# A nanobody against a FERM domain-containing protein

The binder covers a stretch of β-strands on a FERM domain-containing protein, along with neighboring loops and a helical patch. The surface mixes aromatic and aliphatic side chains with polar and charged ones, many of them acidic.

Target sequence: MTRTETLRVQRYLREKFGNEDFNVKERRPSDGTAEVLLDDEFIGVVYRDEDDGEVSFAFHMTILDMDLPSTS

Starting nanobody (VHH, 119 residues): EVQLVESGGGVVQPGGSLRLSCAASGSTSNILEMAWYRQAPGKQRELVALIASPGFIKSADSVKGRFTISRVNAKDTVYLQMNSLRPEDTALYYCYMDLVRRGSIDEYWGQGTLVTVSS

Modelled complex:
């Protein structure tokens, strides 16, 4: 993903979720993906996809079992 | 700890085929991505192909239609099938893996396996 694309995705996430603490940064080496952080904590990855000239960005969030709240 | 061990590199003639393997061992829970990168002499390391959960696959434009990445879920093993090889595919090929940890991502690289395409 380009620097411009990462900034646009960051703005979209901040607006969509109403939270200015979303940060999107390029991965190393540049591989068409970006990391998503909330309050400086990694929460997921954005993958740039291009199919038949249509560009989309998929946000994948992995939720660890240990991070799930207790039900009791 | 995760260790990545690549195999399958070698010398092949143009138009030939090779299959690279990368086996991961150790604490491999919550794999996010497995990938192949390559670095030719005097060039920067570049992505060749990646496979990520839940099934996202991406390949570099230079290898589309020729290289196929695949993963065996039960074995934490990723493969790169390389067909129609060209001299410009000559490079050191690295296996890459990342895993989700609490609040972070852990990245691992293999030592590389050499592919030489030469007549």
């Amino acid at each position: 993903m380009t620097r411009t694309e990462t900034l646009r995705v960051q703005r979209y996430l901040r607006e969509k979720f109403g939270n200015e603490d979303f940060n999107v940064k390029e991965r190393r080496p540049s591989d068409g993906t970006a990391e998503v952080l909330l309050d400086d904590e990694f929460i997921g990855v954005v993958y740039r996809d291009e199919d038949d000239g249509e560009v989309s960005f998929a946000f994948h969030m992995t939720i660890l079992d240990m991070d799930l709240p207790s039900t009791s | 700890e995760v260790q990545l061990v690549e195999s399958g590199g070698g010398v092949v003639q143009p138009g030939g085929s090779l299959r690279l393997s990368c086996a991961a061992s150790g604490s491999t829970s919550n794999i996010l991505e497995m990938a192949w990168y390559r670095q030719a002499p005097g060039k920067q390391r570049e992505l060749v192909a990646l496979i990520a959960s839940p099934g996202f696959i991406k390949s570099a434009d230079s290898v589309k239609g020729r290289f196929t990445i695949s993963r065996v879920n039960a074995k934490d093993t990723v493969y790169l099938q390389m067909n129609s090889l060209r001299p410009e595919d000559t490079a050191l090929y690295y296996c890459y893996m990342d895993l989700v940890r609490r609040g972070s991502i852990d990245e691992y690289w293999g030592q590389g396996t050499l592919v030489t395409v030469s007549s």

Numbering is sequential along each chain, without an antibody scheme. At the start, the binder's CDR1 reaches target Arg27, Val45 and Leu64, CDR2 lies over Tyr47, Asp49 and His60, and CDR3 runs past Phe42 toward Met66 and Asp67. The framework meets target Asp31.

All structures and binding outcomes here are computational estimates, and none has been measured. Every swap is in the binder, and each design is compared with the running best from which it is made.

## 1. E33D/R102Q

Predicted binding is stronger with E33D/R102Q, and this becomes the running best. In CDR1, Asp33 keeps the salt bridge to target Arg27, sheds the longer glutamate's close approach to acidic Asp31, and now packs against and hydrogen-bonds to Tyr47. In CDR3, Gln102 still rests on target Met66, though it loses the bond to that backbone and trades the Asp67 salt bridge for a hydrogen bond. Relief of repulsion may help, but the swaps cannot be credited separately.

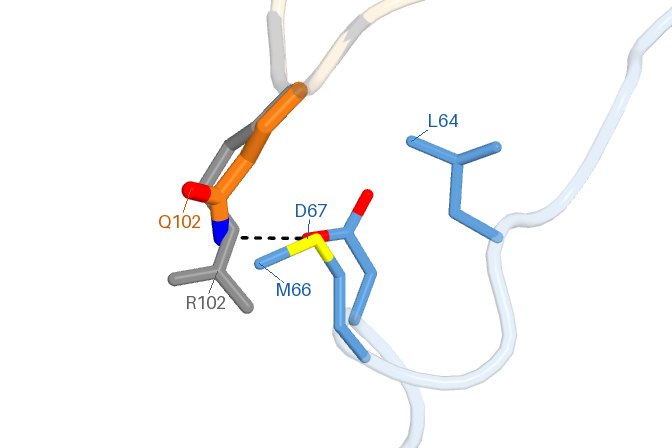
R102Q beside target Leu64, Met66 and Asp67, with the old side chain gray, the new one orange and target residues blue. In every panel, a dashed line is a polar contact in that particular model; the text follows the consensus of the predictions, so the two can differ.

## 2. K58N

K58N is favored by the calculation and is carried forward. Lys58 in CDR2 lies against the target loop at Asp31 and Gly32, whereas Asn58 hydrogen-bonds to the Asp31 backbone. A short amide plausibly suits the exposed backbone of this loop.

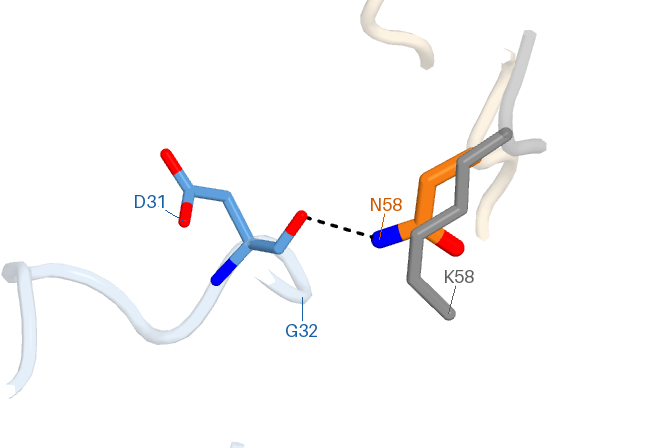
K58N with target Asp31 and Gly32.

## 3. D98R

With D98R, computed binding goes down, so design 2 remains the running best. Asp98 in CDR3 forms a salt bridge with target Arg27. Arginine reaches farther, bonding to Thr33 and packing on Val45, but sets a positive charge beside Arg27. In this background, the new contacts apparently do not repay the charge reversal.

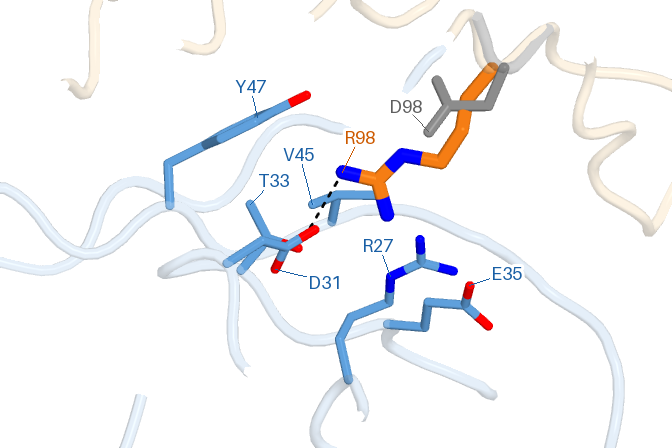
D98R among target Arg27, Asp31, Thr33, Glu35, Val45 and Tyr47.

## 4. G103P

G103P is predicted to be severely damaging and is dropped. Gly103 in CDR3 makes a backbone-to-backbone hydrogen bond with target Phe42, and the variant cannot be placed reliably on the target. Proline has no amide hydrogen and restricts the backbone, either of which could spoil this pairing with a strand.

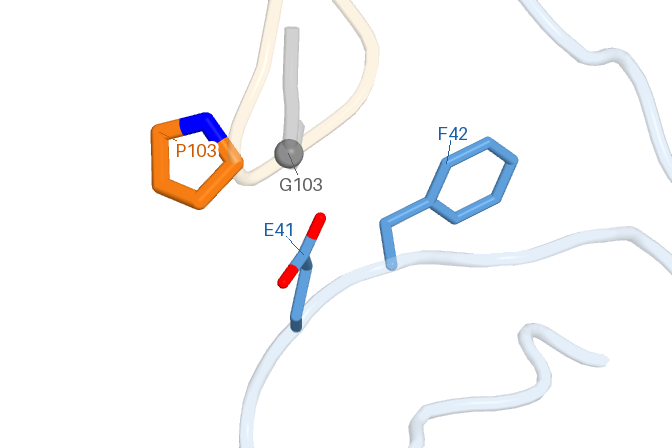
G103P next to target Glu41 and Phe42.

## 5. L32Q/N58K/D98R

Computed binding goes up with L32Q/N58K/D98R, making it the running best. Leu32 in CDR1 only packs against target Val45 and His60. Gln32 keeps the Val45 contact and hydrogen-bonds to Tyr47, Thr62 and the His60 backbone. The restored Lys58 merely grazes the target.

Arg98 again meets target Thr33 and Val45 and sits near Arg27, but now also forms a salt bridge with Glu35. A swap disfavored alone can thus belong to a favored combination, although that does not show that the arginine itself helps.

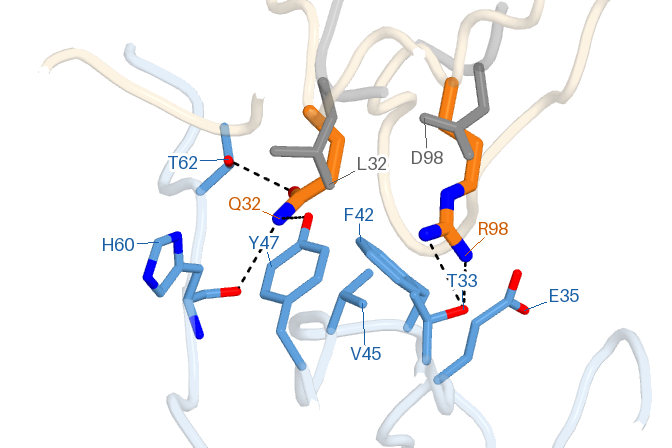
L32Q and D98R with target Thr33, Glu35, Phe42, Val45, Tyr47, His60 and Thr62.

## 6. F56Y/R98V/R101I

Predicted binding is much weaker for F56Y/R98V/R101I, and design 5 stands. No trustworthy complex emerges. The swaps add a hydroxyl to the CDR2 ring lying on target Tyr47, Asp49, Ala58 and His60, remove the arginine that reaches Thr33 and Glu35, and alter a residue that only brushes Leu64. Any of them could contribute.

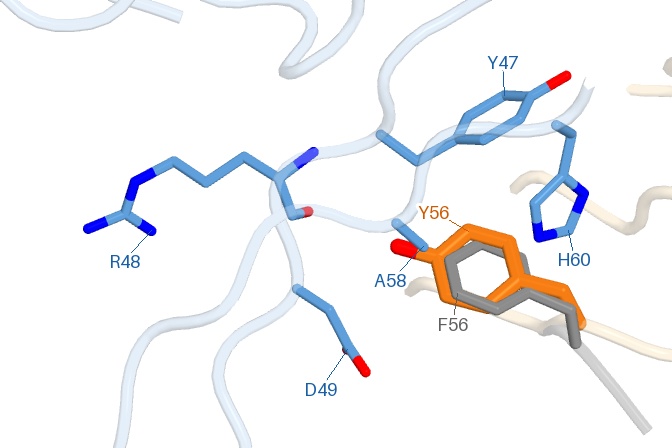
F56Y laid onto the earlier design's pose, with target Tyr47, Arg48, Asp49, Ala58 and His60.

## 7. Q32L

The reversion Q32L is disfavored, so glutamine stays. Leucine still packs on target Val45 but cannot bond to Tyr47, Thr62 or the His60 backbone, and the binder's Arg98 also loses its bridge to Glu35. This isolates position 32 and suggests that the site rewards a side chain that satisfies polar groups as well as filling space.

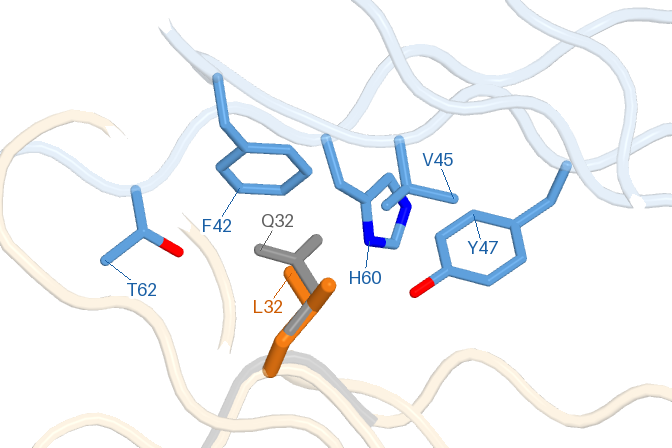
Q32L with target Phe42, Val45, Tyr47, His60 and Thr62.

## 8. Q32Y/L50Q/I105P

The calculation strongly disfavors Q32Y/L50Q/I105P, leaving design 5 in place. The model finds no dependable binding geometry. A bulky ring replaces the hydrogen-bonding glutamine, a polar amide replaces the CDR2 leucine on target Tyr47, and proline replaces the CDR3 isoleucine on Phe42. Each disturbs an existing contact, so the blame cannot be assigned.

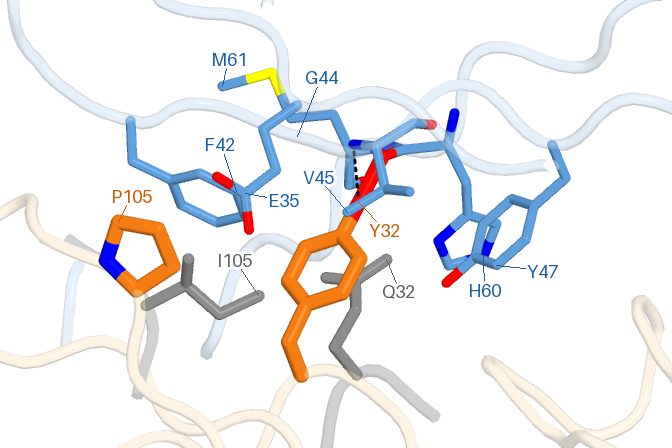
Q32Y and I105P with target Glu35, Phe42, Gly44, Val45, Tyr47, His60 and Met61.

## 9. A52T/Y96K

A52T/Y96K is predicted to be advantageous and becomes the running best. Ala52 in CDR2 touches only target Tyr47, while threonine keeps that contact and both packs against and hydrogen-bonds to His60. The binder's Lys58 also settles onto Gly32 and bonds to the Arg48 backbone.

At the base of CDR3, Lys96 puts a like charge near target Arg27, which tyrosine hardly touched, and Arg98 loses its Glu35 salt bridge. Threonine offers the readier explanation for the gain, but it is not tested alone.

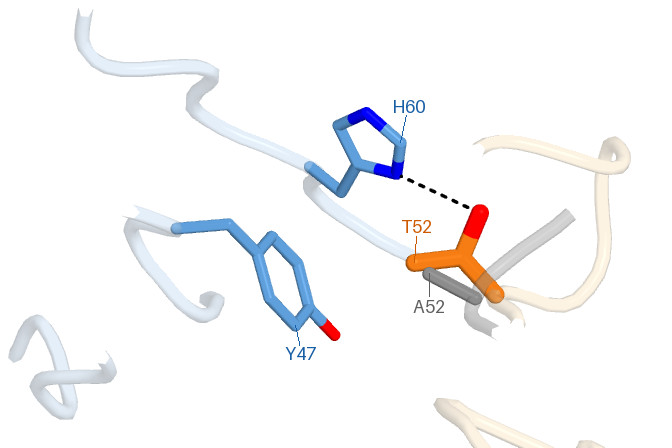
A52T with target Tyr47 and His60.

## 10. F56Y/E107G

Computed binding falls sharply with F56Y/E107G, and neither swap is kept. In the running best, Glu107 of CDR3 forms a salt bridge with target Arg27, perhaps offsetting the binder's nearby Lys96 and Arg98. Glycine removes that charge, while tyrosine alters the ring on Tyr47 and His60. The variant's placement is too uncertain to show which matters.

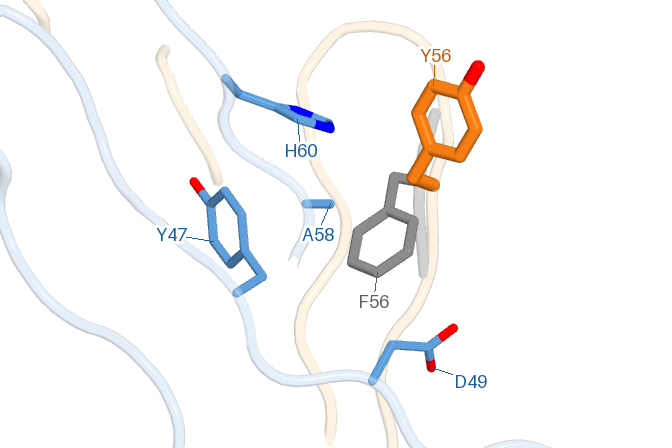
F56Y superimposed on the earlier design's pose, with target Tyr47, Asp49, Ala58 and His60.

## 11. I31L/F56V

I31L/F56V weakens predicted binding, so design 9 holds. Position 31 in CDR1 only skims target Thr62 with either side chain. Val56 retains His60 but no longer reaches Tyr47, Asp49 or Ala58. Hydrogen bonds from binder Thr52 to His60 and from binder Lys64 to the Glu50 backbone also disappear. The smaller side chain at 56 is the likelier cause.

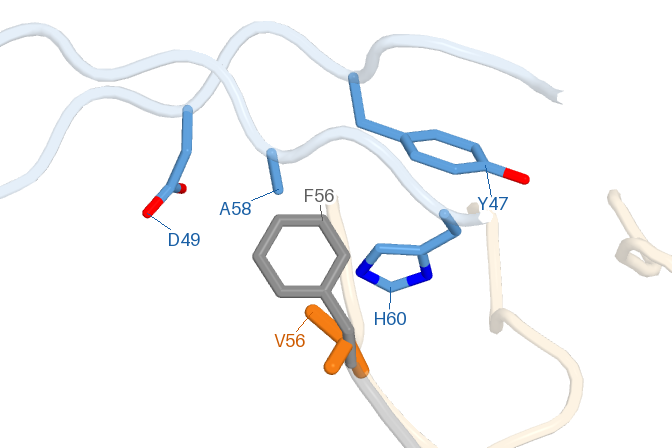
F56V with target Tyr47, Asp49, Ala58 and His60.

## 12. R98F/R101A/S104L

Predicted binding is far weaker with R98F/R101A/S104L, which is set aside. No reliable pose is found. The binder's Arg101 and Ser104 make only glancing contact with target Leu64 and Phe42, so suspicion falls on Phe98, which cannot replace arginine's hydrogen bond to Thr33. The other swaps could still matter by reshaping CDR3.

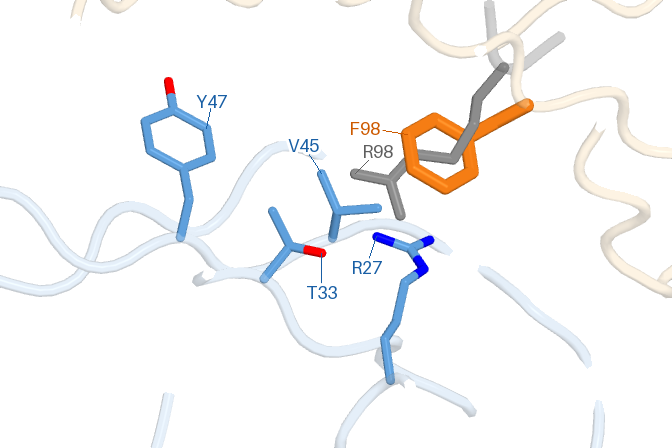
R98F with target Arg27, Thr33, Val45 and Tyr47.

## 13. D33N

D33N alone is predicted to be very damaging, and aspartate is retained. In the running best, Asp33 packs against and hydrogen-bonds to target Tyr47. Asparagine is nearly the same size, yet the complex can no longer be modelled with confidence. The charge probably matters, whether for accepting the tyrosine's hydrogen bond or for balancing the positive groups nearby.

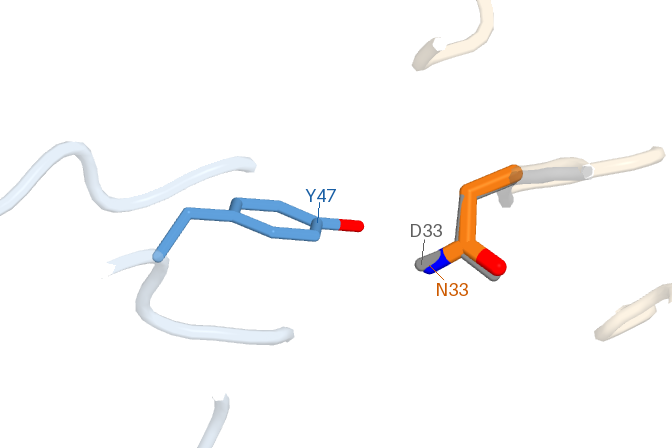
D33N laid onto the earlier design's pose, beside target Tyr47.

## 14. F56L

Computed binding goes down with F56L, and design 9 remains the running best. Leucine still covers target Tyr47, Asp49 and His60 but misses Ala58. The binder also loses hydrogen bonds from Gln32 to Thr62, Thr52 to His60 and Lys64 to the Glu50 backbone. Hydrophobicity alone seems insufficient, and the flat ring may help seat its neighbors.

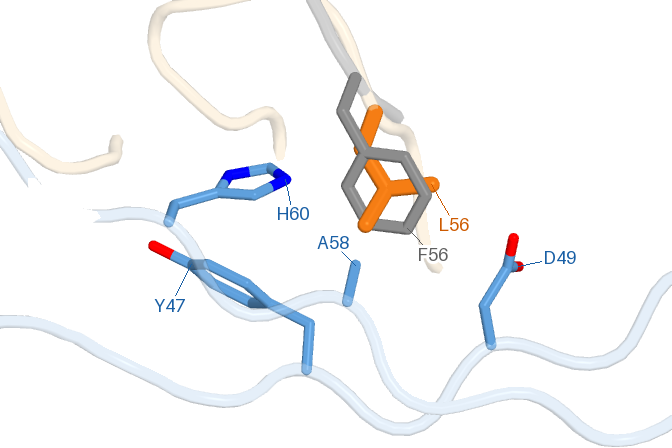
F56L with target Tyr47, Asp49, Ala58 and His60.

## 15. F56M/R98K/S104P

F56M/R98K/S104P is heavily disfavored and goes no further. Its position on the target is unresolved. Methionine replaces the ring over target Tyr47 and His60 with a flexible chain, lysine keeps the charge near Arg27 without arginine's hydrogen-bonding reach, and proline constrains CDR3 right beside the Gly103 backbone bond. Their effects cannot be separated.

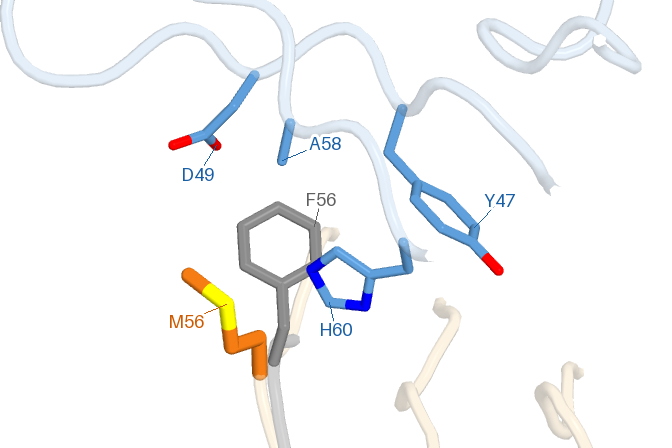
F56M placed on the earlier design's pose, with target Tyr47, Asp49, Ala58 and His60.

## 16. F56Y/R101G/G103Y

The calculation gives much weaker binding for F56Y/R101G/G103Y, and the running best is unchanged. Tyr56 packs on target Tyr47, Asp49 and His60 but not Ala58. Tyr103 keeps the backbone bond to Phe42 and adds contact with Glu41, while Gly101 stays peripheral. The binder's Arg98 and Gln102 lose their bonds to Thr33 and Asp67, which may reflect a shifted CDR3, though the contacts only partly explain so large a drop.

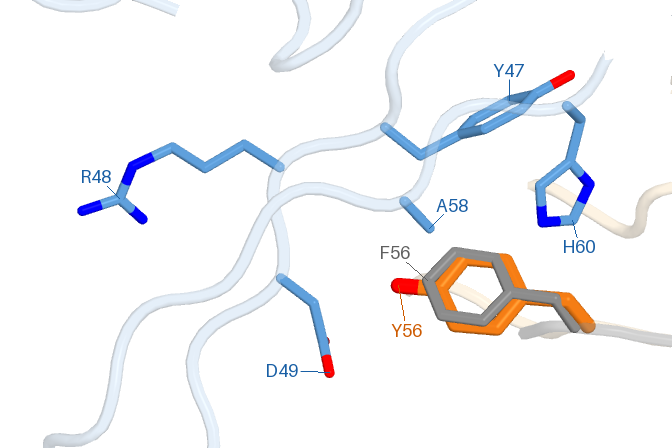
F56Y with target Tyr47, Arg48, Asp49, Ala58 and His60.

## 17. F56H

F56H is predicted to be damaging, so phenylalanine stays. Histidine gains a hydrogen bond to target Asp49 and still touches His60, but gives up packing on Tyr47 and Ala58. The bond from binder Thr52 to His60 goes too. A polar contact apparently cannot replace the broad cover of the larger, nonpolar ring.

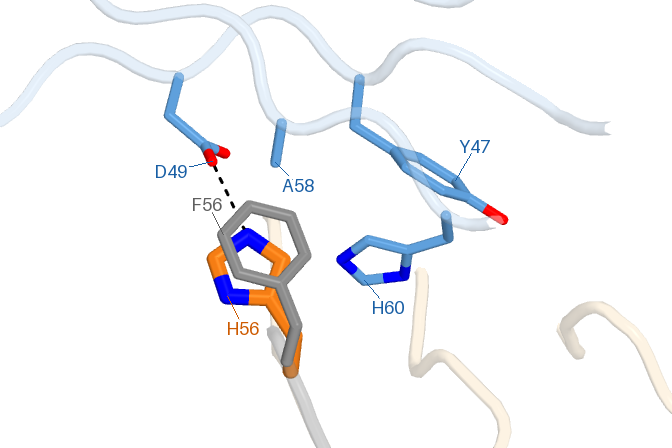
F56H with target Tyr47, Asp49, Ala58 and His60.

## 18. L50Y

With L50Y, computed binding drops steeply, and leucine is kept. Tyr50 preserves the contact with target Tyr47 and adds Thr33. However, binder Thr52 loses its bond to His60, Phe56 comes off His60, and Lys58 leaves Gly32. The larger ring seems to gain its own contact by displacing the rest of CDR2.

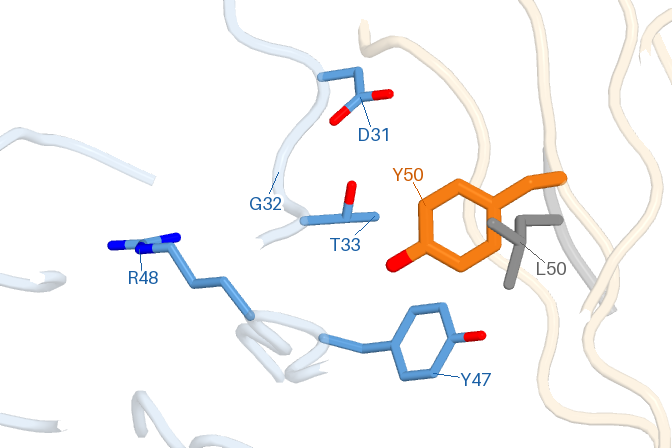
L50Y with target Asp31, Gly32, Thr33, Tyr47 and Arg48.

## 19. D33S/T52I

Predicted binding is far weaker for D33S/T52I, and it is not carried forward. Ser33 makes no lasting contact with the target, and Ile52 packs on Tyr47 but loses His60. The binder's Gln32, though unchanged, loses its hydrogen bonds to Tyr47, Thr62 and the His60 backbone. A new salt bridge from binder Arg98 to Asp31 does not compensate. These polar contacts appear to depend on one another.

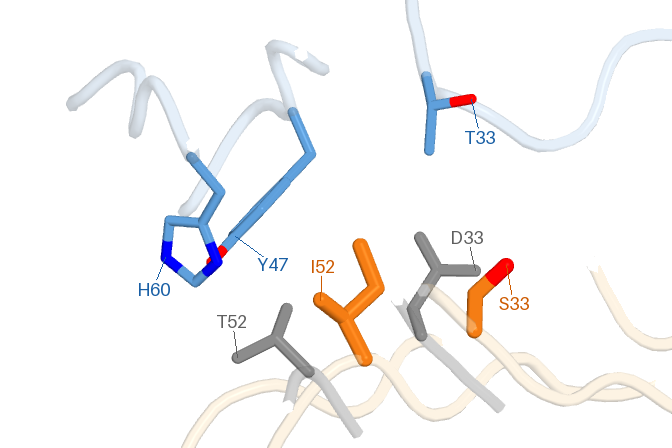
T52I and D33S with target Thr33, Tyr47 and His60.

## What this target wants from a binder

Design 9 is the overall best, with a confidently modelled interface and much stronger predicted binding than the start. It carries L32Q/E33D/A52T/Y96K/D98R/R102Q, with position 58 back at lysine.

Final sequence: EVQLVESGGGVVQPGGSLRLSCAASGSTSNIQDMAWYRQAPGKQRELVALITSPGFIKSADSVKGRFTISRVNAKDTVYLQMNSLRPEDTALYYCKMRLVRQGSIDEYWGQGTLVTVSS

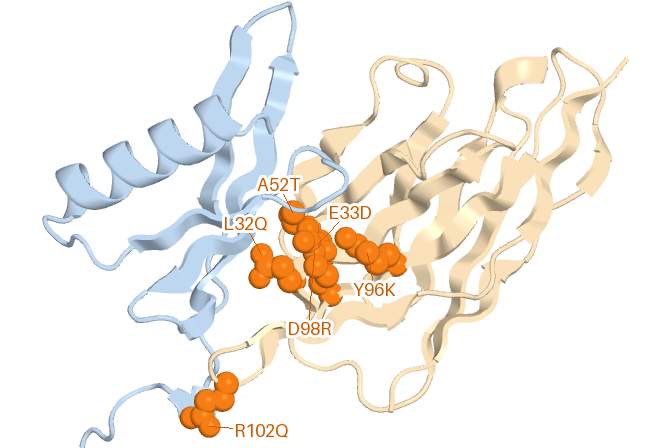
The final complex, with the target pale blue, the binder pale orange and side chains that differ from the start as orange spheres.

The predictions favor a closely fitted mix of polar and nonpolar groups around target Tyr47 and His60. Single swaps support glutamine at binder position 32 for its hydrogen bonds, aspartate at 33 against Tyr47, leucine rather than a bulky ring at 50, and phenylalanine at 56. Leucine and histidine at 56 are disfavored, as is every combination containing tyrosine, valine or methionine there. Threonine at 52 suits His60, though its support comes only from paired swaps.

In CDR3, the favored design pairs the Gly103 backbone with target Phe42, packs Val100 and Ile105 on that ring, and sets Gln102 against Met66 and Asp67. Charge near target Arg27 depends on context: binder Arg98 is disfavored when introduced alone, yet the best design holds it alongside Lys96 and a salt-bridging Glu107.

The calculations argue against proline at 103, against neutralizing Asp33, and against swaps that add a local contact while loosening the network around target Tyr47 and His60.